# A minibinder against ATP synthase subunit delta

The starting design was a 72-residue minibinder that laid three strands and a loop against a mostly helical surface of ATP synthase subunit delta from Anaeromicrobium. All structures and binding outcomes here came from computation, not measurement.

Target sequence: MAELVAKTYAQALYDVGLEGKCIDKFLGELNFIKKSFDENEDLFRLYKTPKINKEEKKVITDNIFKGNVSEEIVSFIKILLDKRRINKFYDIVKAYEKMANEYYGIVDGIVDSAIELNEDTIKRLEEKLSSVTNKKVKLKNNVDPSIMGGIRVRVGDKVFDDTIKNRLDNLAEELAQIIV

Starting binder: SNSDESPHPEIFVFLDPSEEKVKRVRELLRSKRLDSTAKVTRYSSGSLLPVQVRASAKEQRELAREIKAILQ

Here is the predicted structure of the unmutated complex.
Amino acid sequence: MAELVAKTYAQALYDVGLEGKCIDKFLGELNFIKKSFDENEDLFRLYKTPKINKEEKKVITDNIFKGNVSEEIVSFIKILLDKRRINKFYDIVKAYEKMANEYYGIVDGIVDSAIELNEDTIKRLEEKLSSVTNKKVKLKNNVDPSIMGGIRVRVGDKVFDDTIKNRLDNLAEELAQIIV
Amino acid sequence: SNSDESPHPEIFVFLDPSEEKVKRVRELLRSKRLDSTAKVTRYSSGSLLPVQVRASAKEQRELAREIKAILQ
Repeated sequence: MAELVAKTYAQALYDVGLEGKCIDKFLGELNFIKKSFDENEDLFRLYKTPKINKEEKKVITDNIFKGNVSEEIVSFIKILLDKRRINKFYDIVKAYEKMANEYYGIVDGIVDSAIELNEDTIKRLEEKLSSVTNKKVKLKNNVDPSIMGGIRVRVGDKVFDDTIKNRLDNLAEELAQIIV
Repeated sequence: SNSDESPHPEIFVFLDPSEEKVKRVRELLRSKRLDSTAKVTRYSSGSLLPVQVRASAKEQRELAREIKAILQ
């Protein structure tokens, strides 16, 4: 339910960004506002409190963000205030970022490993996965000592689990070619 | 190599500052010649001072410390 609401608002903003060829600009501006809330907890609490009416919050929005972000982003924040959805702002940014990444063909992934992988190994995995997926894969290494051996890669909705010895041998051969 | 030196915008927000402290913050910003604004915003149950500054990450950290000292 909450995730669907956030996607609806993100989709509306994304469609405006697509039409205006400013998907990436809007993403940067959303991240600027997100950073402002992260660094000023009292500000975000002020946006969420019912004790301040939404018209006052709109004036505050103008005073803080007008001139630092596009008018479309200011208007978008005001729509969230009108619809009492400012509490979904972080989820909306996350959904918008996912849509922007899909537009540019970027797919995020996580590689779980028992020990930290070096940057060269990560880049080789990214290249291999990018070739298989026909997308630009960006991996983050998550160190999980409970993994008994090998690695597990999660890219989008797909999971590649190579913790079984036989499948690990294939991946190990590919990694050994990188190390030579 | 230049991310800390590249200017970027930041916003510092301070609740219910006295007029004296607002004046001192504005004087600080003027003395540093930064691309900045500091305008009191009032609402029914209080006020806030949003300080908007475009500066390097190093300048932003120094500024935050100096403004906090004034507003304490």

On the binder's first strand, Pro9, Ile11, Val13 and Leu15 rested on the target, and the backbone at positions 11 and 13 hydrogen-bonded to the target's Asn40. Binder Tyr43, on the second strand, lay against target Leu46, Ile52, Glu56 and Ile60, while the third strand covered target Ile60 and Ile64.

## The first strand and second helix

Our calculations indicated that the first trial, with lysine in place of both Glu10 and Ile11, strongly disfavored complex formation. Binder Glu10 had formed a salt bridge with target Lys35, and binder Ile11 had nestled against target Phe32, Ile64 and Phe65. The variant had no reliable pose, plausibly because a charged lysine suits that greasy patch poorly.

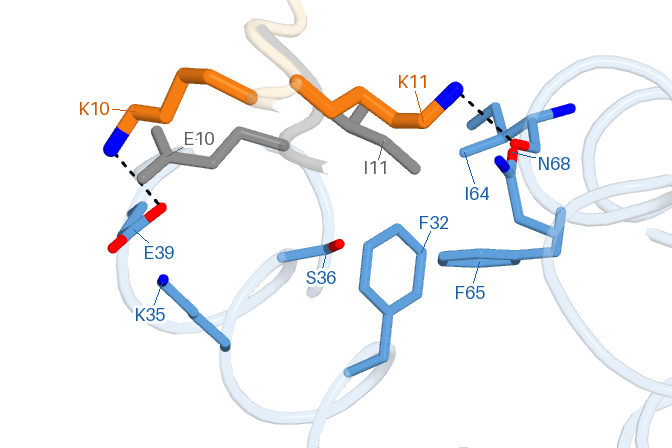
Lysines at binder positions 10 and 11 near target Phe32, Lys35, Ile64 and Phe65, with old side chains gray, new ones orange and target residues blue. Each close-up shows one of several predicted models, with close polar atoms joined by dashes; only those that persist from model to model count as bonds in the text.

Were the binder to take isoleucine in place of Glu10 and lysine in place of Ile11, the predicted result would be a loss of binding. Again the complex could not be placed with confidence. Suspicion fell on the shared Lys11, although it was never tried alone, and the starting design remained the best so far.

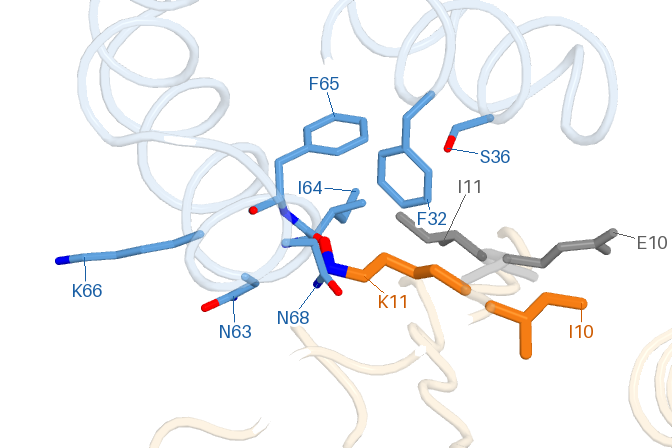
Binder Ile10 and Lys11 near target Phe32, Ile64 and Phe65.

With alanine in place of Glu10 and arginine in place of Ala64, predicted binding was much stronger than for the starting design. Binder Ala10 only grazed target Phe32, giving up the salt bridge but also removing a negative charge near target Glu39. On the binder's second helix, where alanine had made no steady contact, Arg64 formed a salt bridge with target Glu39 and hydrogen-bonded to its backbone and to target Asn40. Both changes seemed to suit that acidic spot, and both were carried forward.

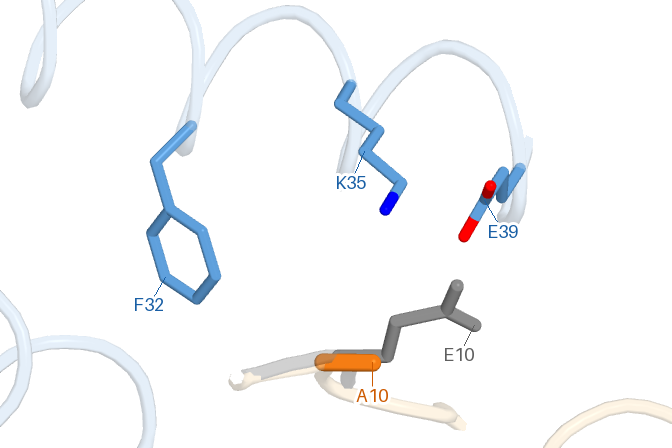
Alanine in place of binder Glu10, near target Phe32, Lys35 and Glu39.

## The strands and their surroundings

The next trial put valine in place of Pro17 and isoleucine in place of Thr41, and modelled binding rose. Binder position 17, in a loop, made no steady contact either way. On the second strand, Ile41 still leaned on target Asn63 but lost threonine's hydrogen bond to it and the contact with target Ile60. The contacts did not explain the gain, but both changes joined the best design so far.

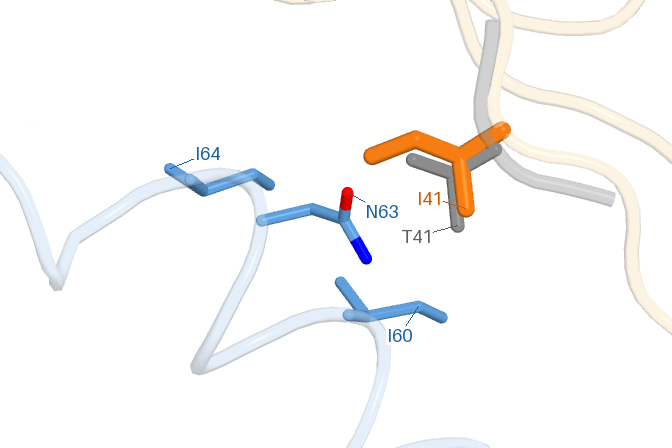
Isoleucine in place of binder Thr41, near target Ile60, Asn63 and Ile64.

Our model estimated that leucine in place of Ile11, together with tyrosine in place of Arg64, greatly diminished binding. Binder Leu11 kept the backbone bond to target Asn40 and still touched target Ile64 and Phe65, but no longer Phe32. Uncharged Tyr64 preserved none of arginine's bonds to target Glu39 and Asn40. Either loss could have mattered, and both changes were discarded.

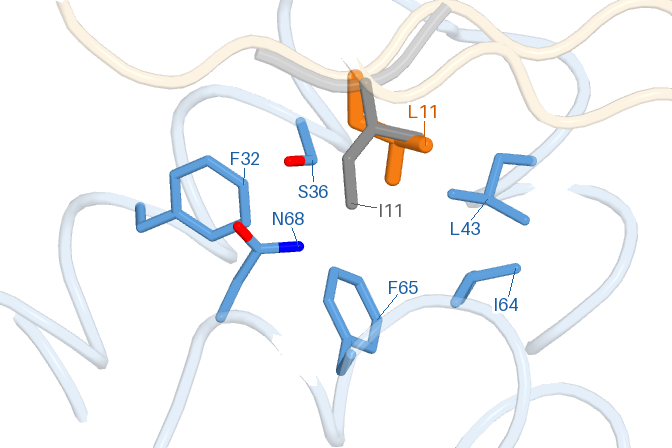
Leucine in place of binder Ile11, near target Phe32, Ile64 and Phe65.

For predicted binding, valine in place of Leu15 with leucine in place of Ser44 was highly detrimental. Binder Leu15 had rested on target Asp42, and Ser44, in a loop, had hydrogen-bonded to target Glu56 through both backbone and side chain. No trustworthy pose emerged. Valine's shorter reach or the loss of serine's hydroxyl may have been responsible, and neither change was kept.

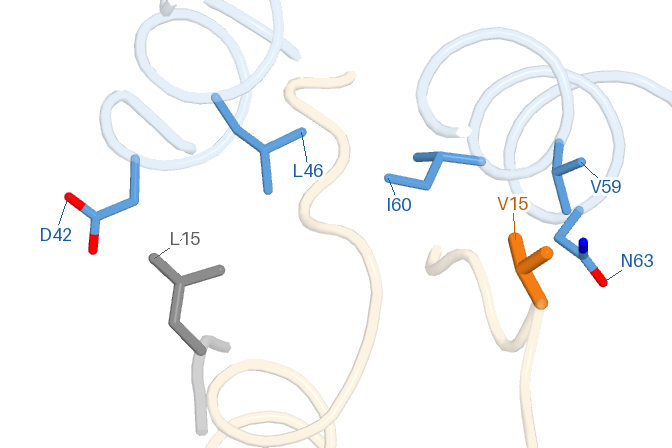
Valine in place of binder Leu15, laid onto the earlier design's pose near target Asp42 and Leu46.

Our calculations indicated that glutamine in place of Lys39 was roughly neutral toward complex formation. Neither side chain at this position on the binder's second strand touched the target steadily, which probably explained why the charge mattered little. Lysine stayed.

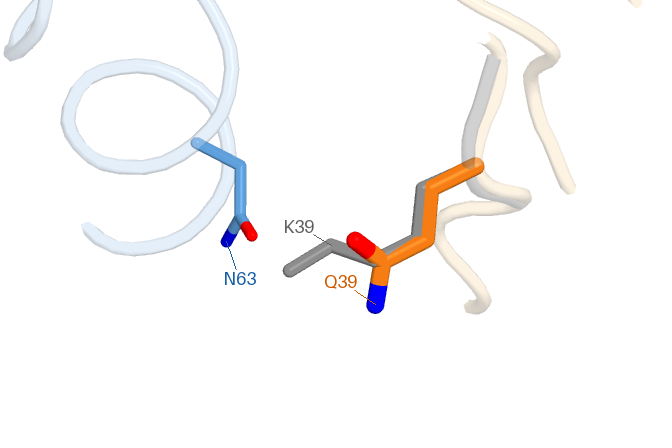
Glutamine in place of binder Lys39, with target Asn63.

Were the binder to take arginine in place of Tyr43 and glutamate in place of Arg64, the computed result would be a severe loss of binding. The variant had no dependable pose and was dropped. Arginine replaced a ring that had covered target Leu46, Ile52 and Ile60, while glutamate put a negative charge where the binder had paired with target Glu39. Either mismatch could have been costly.

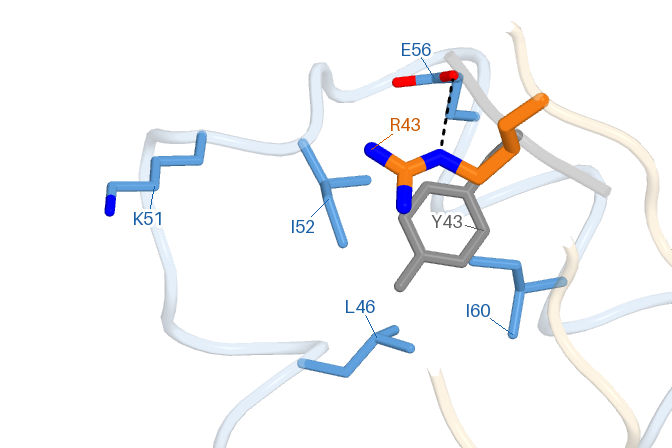
Arginine in place of binder Tyr43, near target Leu46, Ile52, Glu56 and Ile60.

With valine in place of Phe12 and phenylalanine in place of Leu48, predicted binding was much weaker than for the best design so far. Binder position 12 only brushed target Asn40, before and after. On the third strand, Phe48 added target Ile64 to leucine's contacts with Leu46 and Ile60. However, binder Pro50 lost touch with target Ile64, and binder Gln52 lost its hydrogen bond to target Asn68. The bulky ring may have displaced its neighbors, or Phe12 may have supported the binder's fold. Both changes were set aside.

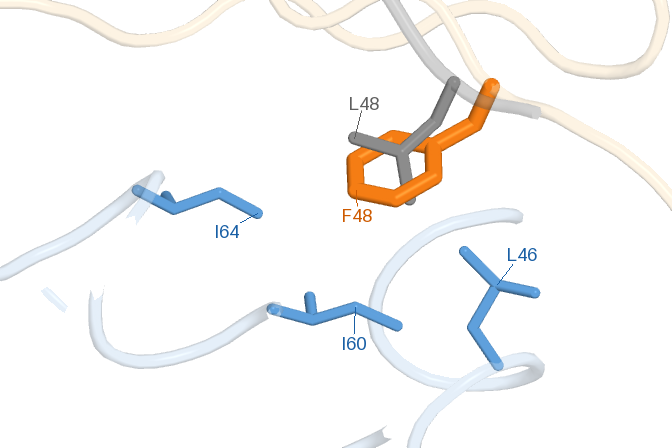
Phenylalanine in place of binder Leu48, near target Leu46, Ile60 and Ile64.

## The binder's helices

Another trial put arginine in place of both Lys23 and Lys58, and binding held about steady in the model. These changes, on the binder's first and second helices, preserved charge at positions with no lasting target contact before or after. They were not adopted.

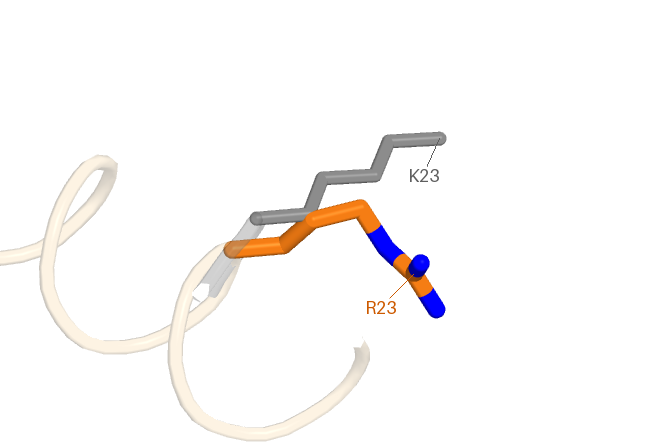
Arginine in place of binder Lys23, with no target residue close enough to draw.

## The strands facing target Asn63 and Ile64

Our model estimated that asparagine in place of Pro50 boosted binding. Proline, on the binder's third strand, had pressed against target Ile64, whereas asparagine hydrogen-bonded to the backbone of target Asn63. Binder Leu48 also lost contact with target Ile60. Unlike proline, asparagine can donate hydrogen bonds, and the new bond apparently outweighed the lost packing. This became the best design so far.

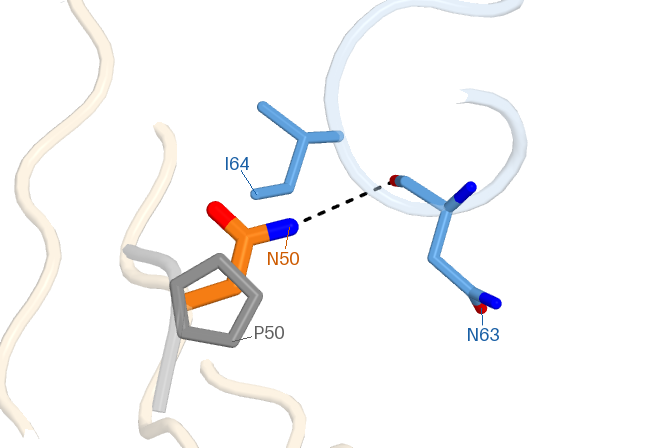
Asparagine in place of binder Pro50, near target Asn63 and Ile64.

For predicted binding, lysine in place of Val13 with isoleucine in place of Asn50 was very harmful. Binder Val13 had sat against target Asn40 and Leu43, so lysine brought charge to a partly nonpolar site, while isoleucine's side chain could not reproduce the bond to target Asn63. Without a credible pose the cause remained uncertain, and neither change was retained.

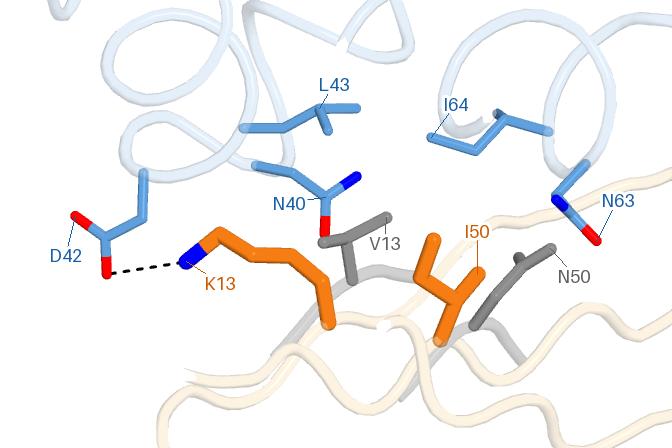
Binder Lys13 and Ile50 near target Asn40, Leu43, Asn63 and Ile64.

Our calculations indicated that leucine in place of Ile41 with glutamine in place of Asn50 was about neutral toward complex formation. Binder Leu41 reached target Ile60 as well as Asn63, while Gln50 traded the hydrogen bond for packing on target Ile64. Binder Leu15 gained target Leu46, but binder Tyr43 lost target Glu56 and Ile60. Gains and losses seemed to cancel, and the best design so far stood.

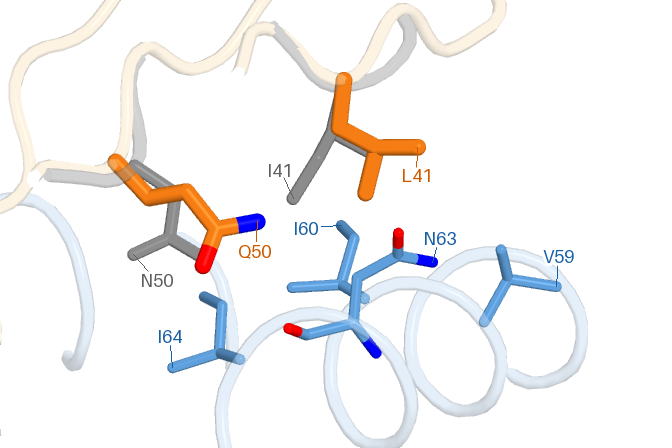
Binder Leu41 and Gln50 near target Ile60, Asn63 and Ile64.

Were the binder to take methionine in place of Ile11, the predicted result would be little change in binding. Methionine kept isoleucine's contacts, including target Phe32, and added target Ser36, while contact with target Ile64 passed from binder Leu48 to Asn50. A flexible nonpolar chain apparently filled the patch about equally well. Isoleucine stayed.

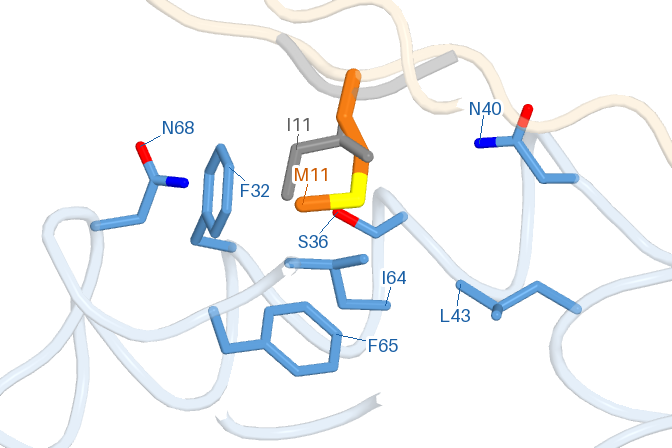
Methionine in place of binder Ile11, near target Phe32, Ser36, Ile64 and Phe65.

With valine in place of Ile41, predicted binding was about the same as for the best design so far. Both side chains rested on target Asn63, suggesting that isoleucine's extra carbon contributed little. Valine was not adopted.

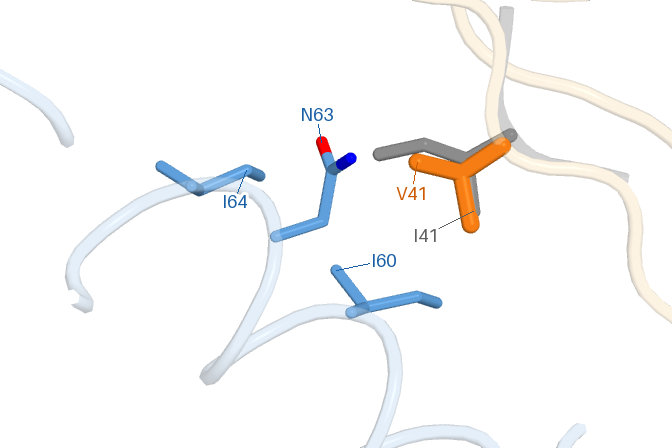
Valine in place of binder Ile41, near target Ile60, Asn63 and Ile64.

## The whole interface

The best design overall carried Ala10, Val17, Ile41, Asn50 and Arg64. It had a confidently modelled interface and was predicted to bind far better than the start.

Final binder: SNSDESPHPAIFVFLDVSEEKVKRVRELLRSKRLDSTAKVIRYSSGSLLNVQVRASAKEQRELRREIKAILQ

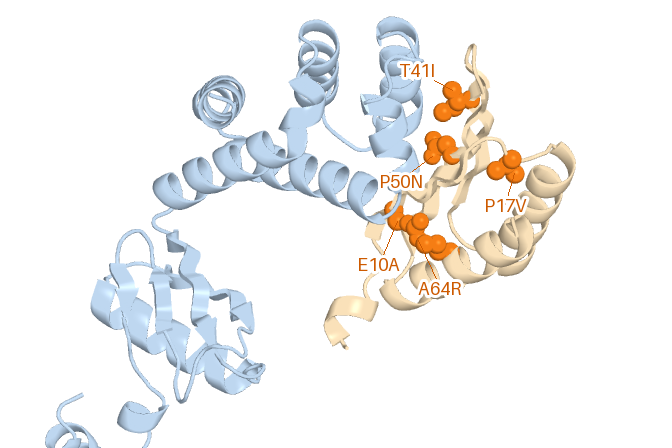
The final complex, with the target pale blue, the binder pale orange and side chains that differ from the start as orange spheres.

The predictions favored nonpolar cover for the target's greasy patches: isoleucine or methionine at binder position 11 against Phe32, Ile64 and Phe65, valine at 13 against Leu43, and tyrosine at 43 against Leu46, Ile52 and Ile60. Binder position 41 accepted isoleucine or valine. Around these, the favored design had backbone bonds to target Asn40, Arg64 paired with target Glu39, a small uncharged residue at 10, Ser44 bonded to target Glu56, Asn50 to the backbone of target Asn63, and Gln52 to target Asn68.

The predictions argued against positive charge at binder positions 11, 13 and 43, replacing Arg64 with tyrosine or glutamate, shortening Leu15 or Phe12, and putting leucine at 44 or phenylalanine at 48. Each of these warnings came from paired changes, so none was established for a position alone.